# A nanobody against the strand surface of NapD

The site on the chaperone NapD from Paraburkholderia poses a problem of shape and solvation. Its β-strands display short, greasy valines and a glycine alongside polar and charged side chains. A binder has to cover the nonpolar surface closely without leaving the polar groups cut off from both water and hydrogen-bonding partners.

The target sequence: MSVETRSATCEKVTSNEFHVAGVVIYAQSDRCESISQSLGMLPGAQVHVATPDGRMVVTLEGAHSLAIEEQLSAINALPGVHASALVYQHHENIESPE

The starting nanobody, of 123 residues: QLQLQESGPGLVKPSETLSLTCTVSGGSITADFYSWGWIRQPPGKGLEWIGHIFSFGIADYNPSLENRVTISVDTSKNQFSLKLSSVTAADTAVYYCARVRPYSDGRHRIDVRGQGTLVTVSS

Structure prediction before any mutation:
């Protein structure tokens, strides 16, 4: 005769989040190419437009808001960036990514 | 479901300005991070990109057209527009408005397109 003493297994349910920000960068016009190259090395960052007068439209993606904040800090530290403006922000919960 | 509808004159005289409006329904022009674009297809030819605009007012144009094209957005009306000045017969085409979703590699993808409207440039 056995006594069953199993505890209910506690499965951790973790929510994966997807965060995206739309950012306008105001930069020196002759620095936009180097800024774009640097953004291409920043995980989750994507340049969509760079105008001749130094405005750039980018998206930043990350798993949580801290990742977005770190990307913004990196952008503001790039040589030739005068300012940046957050023009869009969204987050959602996602199931495990494929 | 998001829908796009082109409107405007189907006949434009040479040297005048082609003017089209795209009305967005079933969603907001400011929702998510999309741009709003215009493409055209001349008879018997492939699609030609005209340009696009973000709801915050930054636009990017096909260099071959940029001196004649203006794309504008009116977020309060949920609309965006195309003006193409100094038209010639070469501007005769089916014009489509579109919602543009950027790829992760920086390319542009049209994920919703209007049905298109023929604009004929003729005397």
């Amino acid at each position: 005769m056995s006594v069953e003493t199993r505890s209910a297994t506690c499965e951790k349910v973790t929510s994966n989040e997807f965060h995206v920000a739309g950012v306008v960068i105001y930069a020196q016009s002759d620095r936009c190419e180097s800024i774009s190259q640097s953004l291409g090395m920043l995980p989750g960052a994507q340049v969509h437009v760079a105008t001749p007068d130094g405005r750039m439209v980018v998206t930043l993606e990350g798993a949580h808001s801290l990742a977005i904040e770190e990307q913004l800090s990196a952008i503001n530290a790039l040589p030739g960036v005068h300012a940046s403006a957050l023009v869009y922000q969204h987050h959602e919960n996602i199931e495990s990514p494929e | 479901q998001l829908q796009l509808q082109e409107s405007g004159p189907g006949l434009v005289k040479p040297s005048e300005t082609l003017s089209l409006t795209c009305t967005v329904s079933g969603g907001s022009i400011t929702a998510d991070f999309y741009s709003w674009g215009w493409i055209r297809q001349p008879p018997g030819k492939g699609l030609e990109w005209i340009g696009h605009i973000f709801s915050f007012g930054i636009a990017d144009y096909n260099p071959s057209l940029e001196n004649r094209v203006t794309i504008s957005v009116d977020t309060s009306k949920n609309q965006f527009s195309l003006k193409l000045s100094s038209v010639t017969a070469a501007d005769t085409a089916v014009y489509y408005c579109a919602r543009v979703r950027p790829y992760s590699d920086g390319r542009h993808r049209i994920d919703v397109r209007g049905q298109g409207t023929l604009v004929t440039v003729s005397s």

All the structures and binding outcomes here come from computation, and none has been measured. Residues are numbered sequentially along each chain, not by an antibody convention.

In the starting model, the binder's CDR1 sets Phe33 against target Gly22, Val57, Thr59 and Tyr88, while its Asp32 hydrogen-bonds to that tyrosine. CDR2 spreads Phe54, Phe56, Ile58 and Asp60 across target Val24, Val49, Val57 and Val87. In CDR3, Pro102 rests on target His48, and Ser104 makes a backbone hydrogen bond with target Gln46.

## Phe56 to Ser

In the mutant Phe56 to Ser, predicted binding is greatly diminished relative to the start. The CDR2 ring lies over target Val24, Val57 and Val87, and with serine the model finds no reliable placement for the binder. A small hydroxyl side chain probably leaves those valines uncovered.

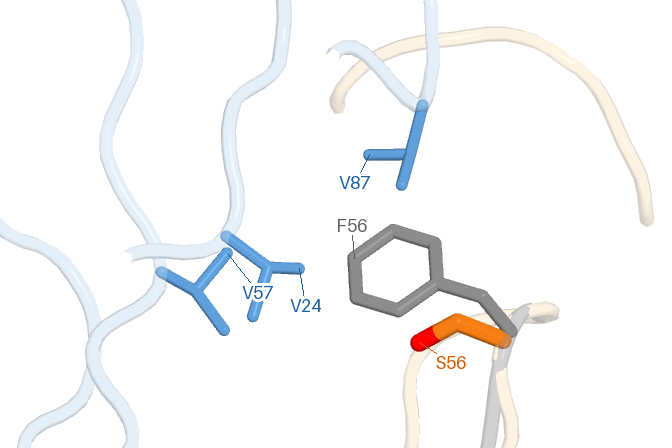
Binder Phe56 (gray) to Ser (orange), superposed on the earlier pose, with target Val24, Val57 and Val87 in blue. In every panel, a dashed line is a polar contact in that particular model; the description keeps to bonds found in a majority of the models.

## Phe56 to Leu

The computed verdict on Phe56 to Leu is reduced binding. This mutant also lacks a dependable pose, although it loses less than the serine one. Leucine presumably keeps some of the hydrophobic character that suits the target's valines, without the reach and flat face of a ring.

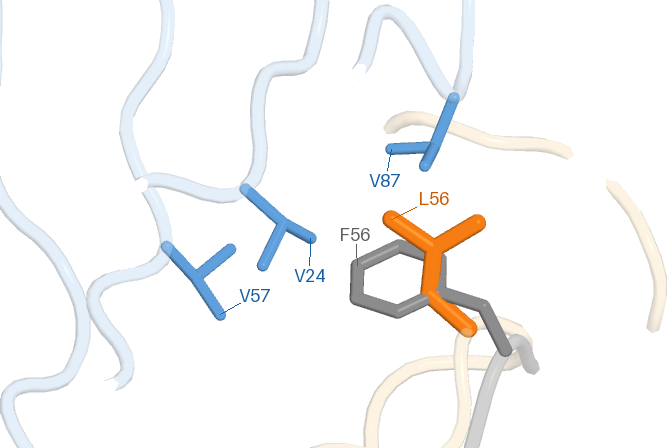
Phe56 to Leu on the earlier pose, beside target Val24, Val57 and Val87.

## Ile58 to Phe

It seems from the model that the Ile58 to Phe variant binds far less strongly than the start. This CDR2 isoleucine nestles against target Val24 and Val57, whereas the mutant cannot be placed with confidence. Both side chains are hydrophobic, so bulk or shape is the likelier trouble.

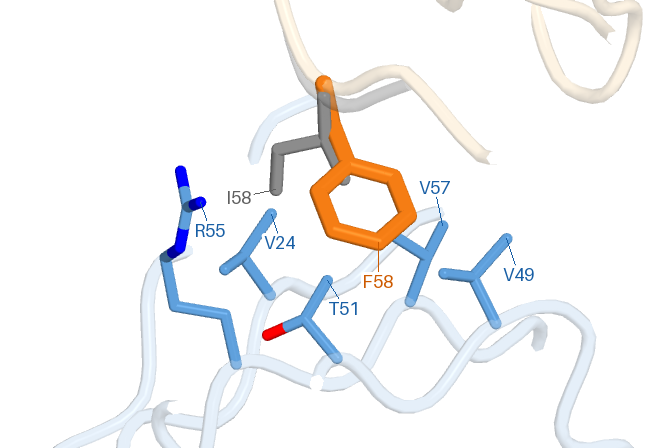
Ile58 to Phe on the earlier pose, among target Val24, Val49, Thr51, Arg55 and Val57.

## Pro102 to Leu

With Pro102 to Leu, modelled binding is diminished, and the start remains the best design so far. The proline leans on target His48, and no trustworthy complex emerges with leucine. Proline also restricts the backbone, so the replacement may loosen CDR3 as well as disturb that contact.

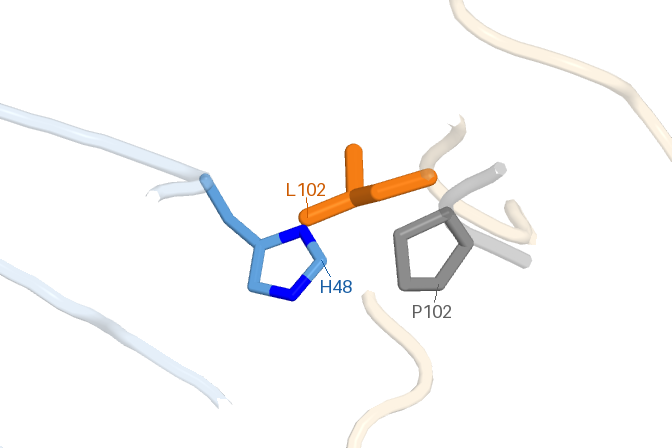
Pro102 to Leu on the earlier pose, next to target His48.

## Asp32 to Gly

For Asp32 to Gly, the predicted verdict is improved binding. The CDR1 aspartate hydrogen-bonds to target Tyr88, while glycine only grazes it, so the contacts alone do not explain the gain. Perhaps the bond does not repay the cost of stripping water from a carboxylate, or glycine lets the loop relax. Gly32 is carried forward.

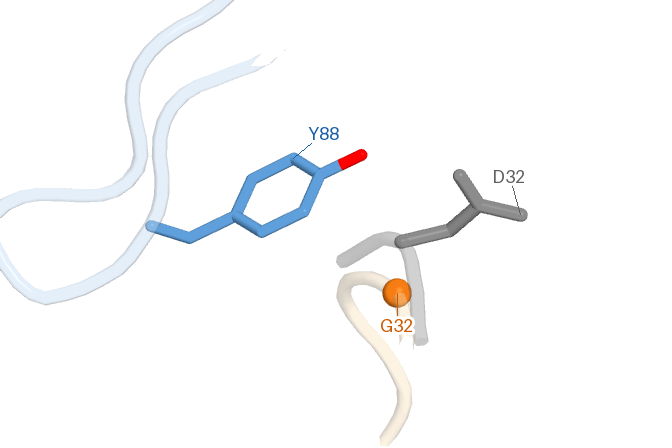
Asp32 to Gly, with target Tyr88.

## Phe54 to Leu

The Phe54 to Leu variant is predicted to bind much less strongly than the best design so far. The CDR2 ring sits on target Val57 in that design, and the mutant has no convincing bound arrangement. A smaller aliphatic group apparently cannot fill the same space.

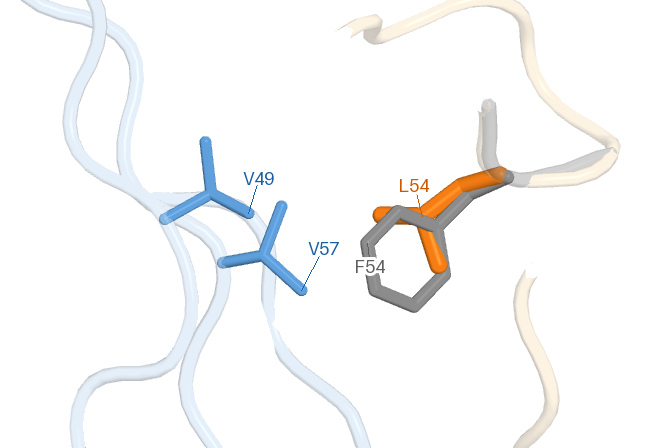
Phe54 to Leu on the earlier pose, near target Val49 and Val57.

## Phe33 to Tyr

In the mutant Phe33 to Tyr, expected binding is sharply diminished. The CDR1 phenylalanine covers target Gly22, Val57, Thr59 and Tyr88, and with tyrosine the binder's position becomes uncertain. A glycine in a strand leaves a low spot that a ring can occupy, and an added hydroxyl may find neither room nor a partner there.

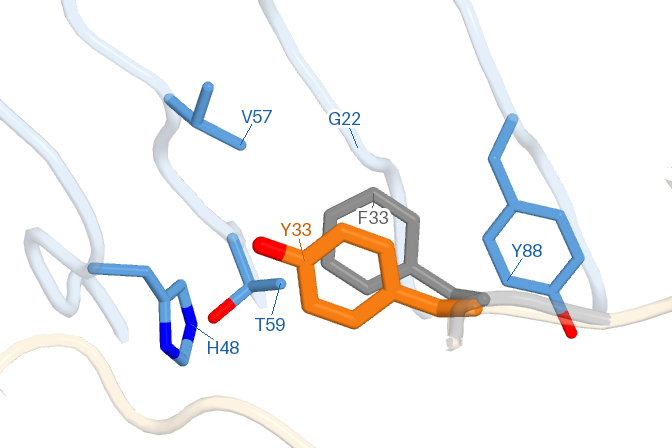
Phe33 to Tyr on the earlier pose, with target Gly22, His48, Val57, Thr59 and Tyr88.

## Phe33 to Ala

The modelled verdict on Phe33 to Ala is greatly reduced binding. The ring over target Gly22 and its neighbours is gone, and no reliable pose remains. Where tyrosine may overfill this spot, a methyl group probably leaves it empty.

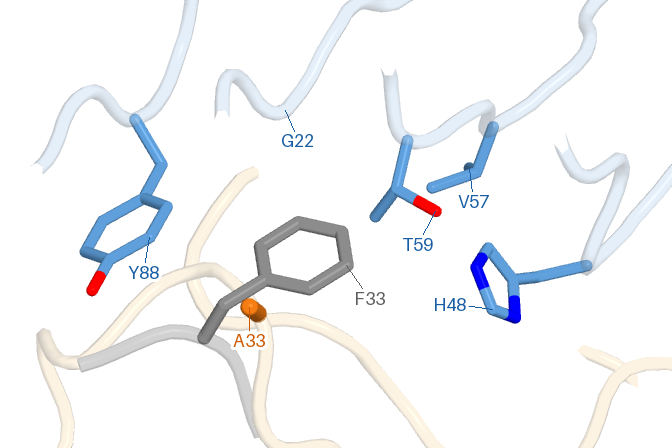
Phe33 to Ala on the earlier pose, with target Gly22, His48, Val57, Thr59 and Tyr88.

## Tyr103 to Asp

It seems from the prediction that the Tyr103 to Asp variant binds more strongly than the best design so far. Both residues merely brush target Gln46 and His48, so the contacts offer no clear reason. A CDR3 side chain that buries so little may be better off small and well solvated. Asp103 is kept alongside Gly32.

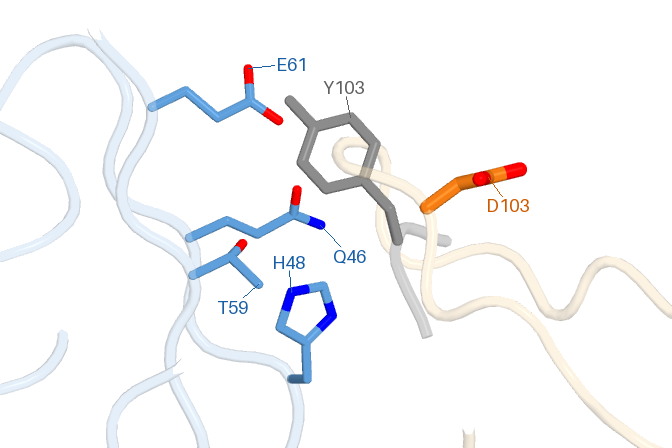
Tyr103 to Asp, near target Gln46, His48, Thr59 and Glu61.

## Phe54 to Ser

With Phe54 to Ser, computed binding is severely diminished. The ring here contacts target Val49 and Val57, and the serine mutant cannot be positioned reliably. Taken with the leucine result, this suggests that the position needs a broad nonpolar surface.

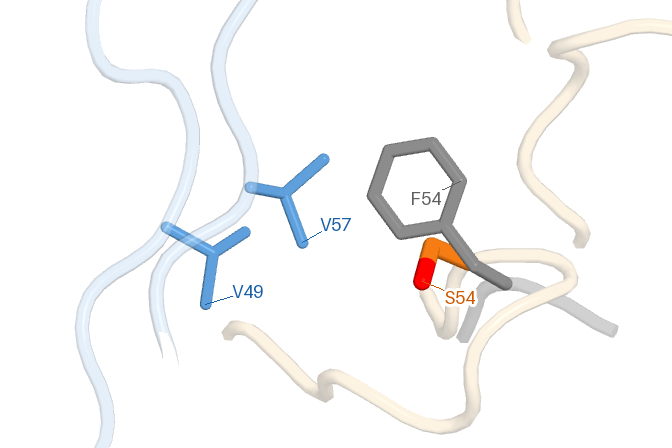
Phe54 to Ser on the earlier pose, facing target Val49 and Val57.

## Phe33 to Thr, Pro102 to Ala and Gly106 to Leu

The predicted verdict on Phe33 to Thr, Pro102 to Ala and Gly106 to Leu together is much reduced binding. Beforehand, binder Phe33 meets target Val57, Thr59 and Tyr88, the proline meets target His48, and the CDR3 glycine has no consistent partner. Afterwards there is no credible pose. Losing the ring is a plausible cause, but the replacements cannot be separated.

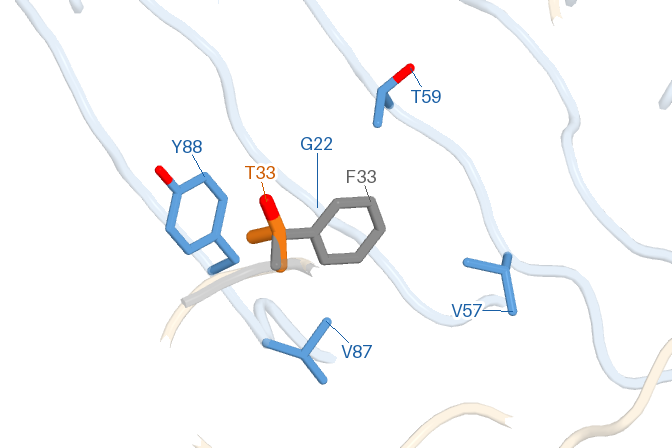
Phe33 to Thr on the earlier pose, with target Gly22, Val57, Thr59, Val87 and Tyr88.

## Ile58 to Trp, Ala59 to Tyr and Ser104 to Tyr

The variant with Ile58 to Trp, Ala59 to Tyr and Ser104 to Tyr is expected to bind less strongly than the best design so far. Tryptophan keeps the isoleucine's contacts with target Val24, Arg55 and Val57 and extends to Val49 and Thr51. Binder Tyr59 forms a backbone hydrogen bond with target Arg55, where alanine only skimmed target Thr51.

Against that, binder Ser104's packing on target Gln46 gives way to a glancing contact between the new tyrosine and target His48. Binder Phe56 loses target Val57, and binder Asp60 shifts from target Val49 to Thr51. The new contacts appear to come at the expense of the existing fit.

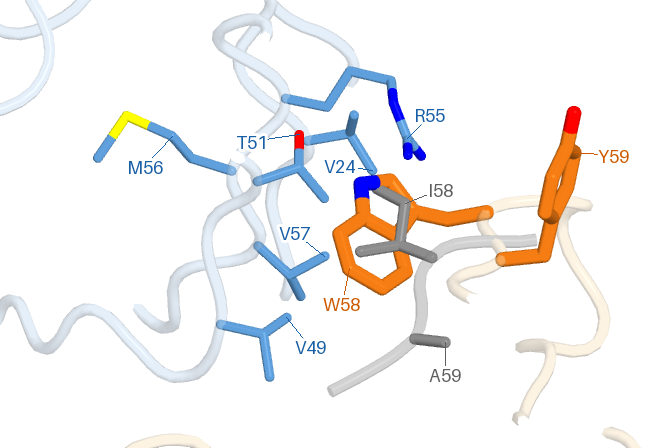
Ile58 to Trp and Ala59 to Tyr, with target Val24, Val49, Thr51, Arg55, Met56 and Val57.

## Ile58 to Trp

In the single mutant Ile58 to Trp, predicted binding is greatly diminished. Isoleucine fits against target Val24, Arg55 and Val57, but tryptophan alone yields no well-defined complex. Its seating in the preceding mutant probably depends on one or both of the accompanying replacements.

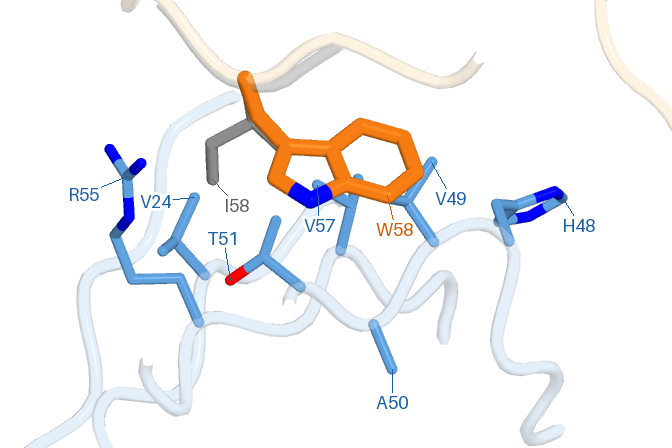
Ile58 to Trp on the earlier pose, among target residues including Val24, Val49, Arg55 and Val57.

## Phe54 to Leu, with Asp103 present

The computed verdict on Phe54 to Leu in this background is again greatly reduced binding. Without the ring on target Val49 and Val57, the pose is unreliable. The altered CDR3 evidently does not make up for leucine here.

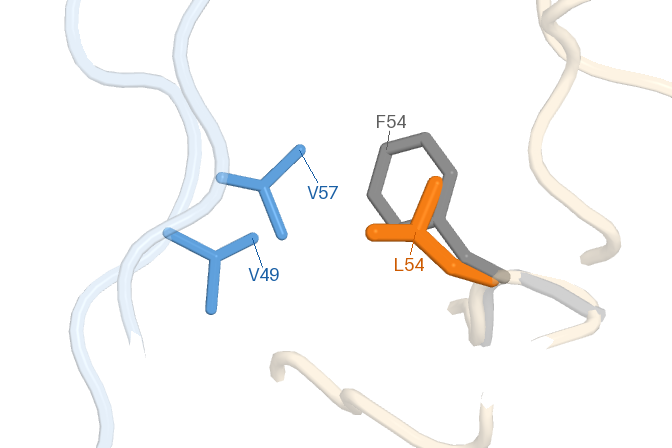
Phe54 to Leu on the earlier pose, opposite target Val49 and Val57.

## Phe33 to Tyr, Gly57 to Ala and Asp105 to Asn

It seems from the model that the variant with Phe33 to Tyr, Gly57 to Ala and Asp105 to Asn binds far less strongly than the best design so far. In the parent, the ring lies against target Val57, Thr59 and Tyr88, binder Gly57 in CDR2 just reaches target Arg55, and Asp105 in CDR3 makes no lasting contact. The mutant has no secure placement. Tyrosine is already damaging by itself and could account for the loss, leaving the other replacements unresolved.

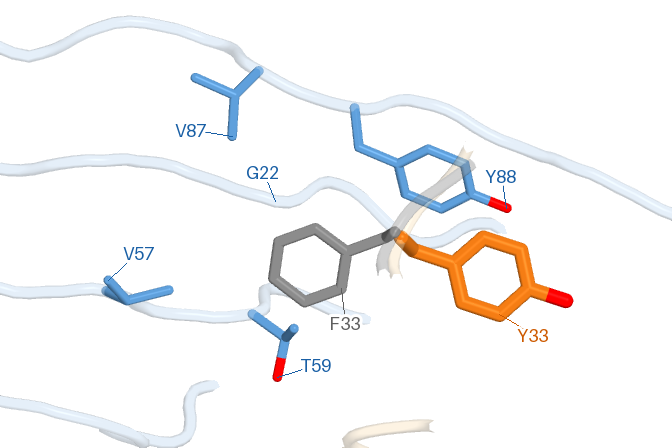
Phe33 to Tyr on the earlier pose, with target Gly22, Val57, Thr59, Val87 and Tyr88.

## Ile58 to Leu

With Ile58 to Leu, modelled binding is steeply diminished. The packing against target Val24, Arg55 and Val57 gives way to an uncertain pose. Leucine has the same atoms as isoleucine but branches one carbon farther out. Together with the phenylalanine and tryptophan results, this points to a need for a compact, β-branched shape.

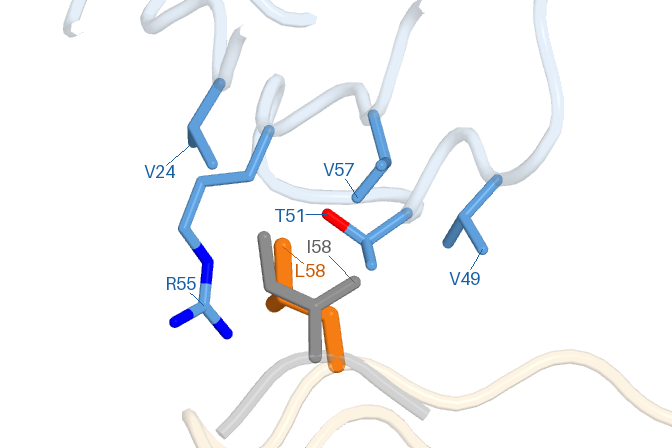
Ile58 to Leu, with target Val24, Val49, Thr51, Arg55 and Val57.

## Asp103 to Tyr, Ser104 to Gly and Gly106 to His

The predicted verdict on Asp103 to Tyr, Ser104 to Gly and Gly106 to His is greatly improved binding. Where aspartate hardly reaches target Gln46 and His48, the tyrosine lies against target Phe18, Val20, Thr59, Glu61 and Tyr88. Binder position 104 trades packing on target Gln46 for a backbone hydrogen bond with target Glu61. Binder His106, like the glycine before it, has no stable contact. Elsewhere, binder Pro102 gains a backbone hydrogen bond with target His48, and binder Phe33 loses target Val57.

This is the same tyrosine that earlier made little contact and fared worse than aspartate. Glycine next door may permit a backbone turn that delivers the ring to a more hydrophobic patch, although no mutant isolates that effect. All three replacements are carried forward.

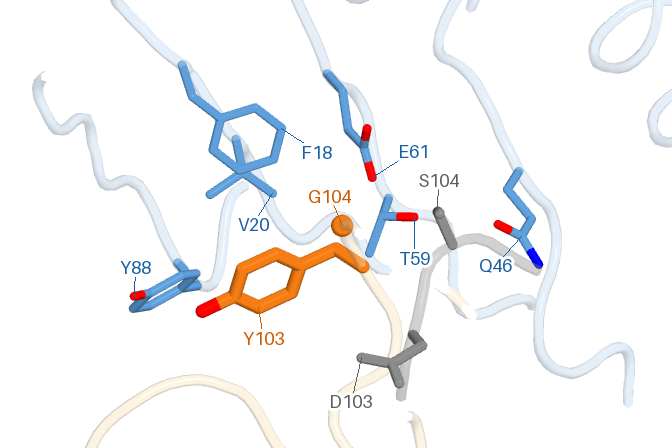
Asp103 to Tyr and Ser104 to Gly, with target Phe18, Val20, Gln46, Thr59, Glu61 and Tyr88.

## Phe33 to Tyr, Ile58 to Phe and His106 to Asn

The variant with Phe33 to Tyr, Ile58 to Phe and His106 to Asn is computed to bind much less strongly than the best design so far. In the parent, binder Phe33 covers target Gly22, Thr59, Val87 and Tyr88, the isoleucine meets target Val49, Arg55 and Val57, and the histidine has no regular partner. The mutant gives no dependable complex. Both aromatic replacements fare badly alone, and the remodelled CDR3 apparently cannot offset them.

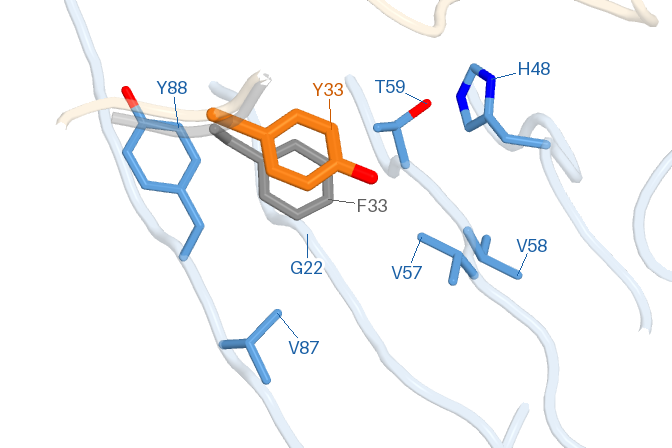
Phe33 to Tyr on the earlier pose, among target residues including Gly22, Thr59, Val87 and Tyr88.

## Phe56 to Tyr

In the mutant Phe56 to Tyr, predicted binding is greatly diminished. The ring stays on target Val24 but exchanges Val57 for Val87. Binder Phe33 regains target Val57, and binder Tyr103 and Arg107 acquire hydrogen bonds to target Tyr88 and Gln46, respectively. The contacts do not explain so large a loss, though a hydroxyl among valines may be costly to desolvate. Phenylalanine stays.

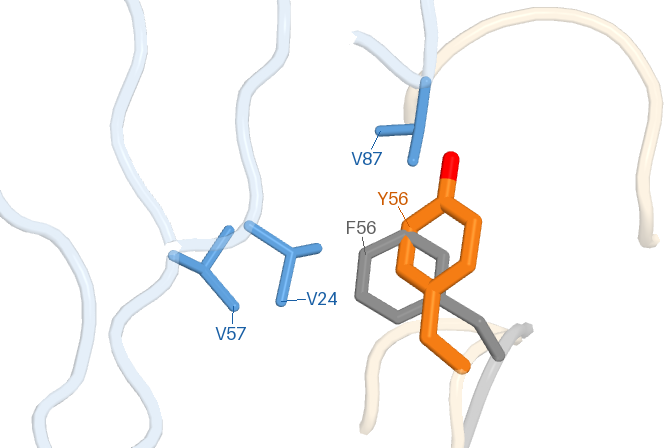
Phe56 to Tyr, with target Val24, Val57 and Val87.

## The resulting design

The best design overall: QLQLQESGPGLVKPSETLSLTCTVSGGSITAGFYSWGWIRQPPGKGLEWIGHIFSFGIADYNPSLENRVTISVDTSKNQFSLKLSSVTAADTAVYYCARVRPYGDHRHRIDVRGQGTLVTVSS

It differs from the start by Asp32 to Gly, Ser104 to Gly and Gly106 to His, with position 103 back at tyrosine. It is predicted to bind far better than the start, and its modelled interface is moderately confident.

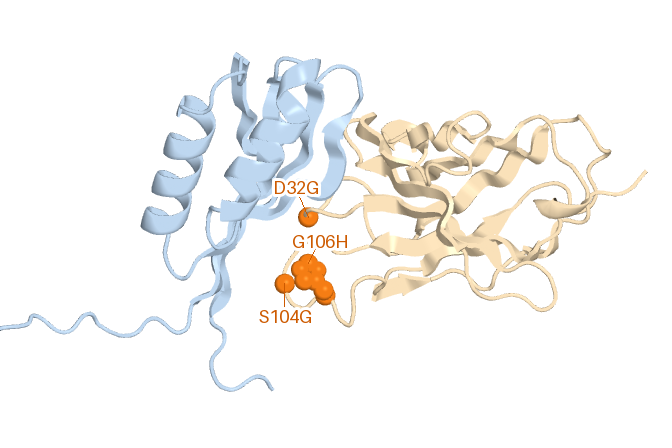
The final complex, with the target pale blue, the binder pale orange and the side chains that differ from the start as orange spheres.

## What NapD wants from a binder

The predictions favor closely fitted hydrocarbon over the target's strands. That means phenylalanine at binder position 33 over target Gly22, phenylalanines at binder 54 and 56 on the valines, and β-branched isoleucine at binder 58 against target Val49, Arg55 and Val57. Binder Asp60 also touches target Val49 but is untested. At binder 32, glycine is preferred to aspartate despite the lost hydrogen bond.

In CDR3, they favor Pro102 on target His48, and the binder's Tyr103, Gly104 and His106 as a set, with the tyrosine reaching target Phe18 and Val20 and the backbone bonding to target His48 and Glu61.

They argue against shrinking the binder's rings at 33, 54 or 56, adding a hydroxyl at 33 or 56, and enlarging or rebranching the side chain at 58. Even a conservative replacement can be costly on this surface, and extra contacts need not mean stronger predicted binding.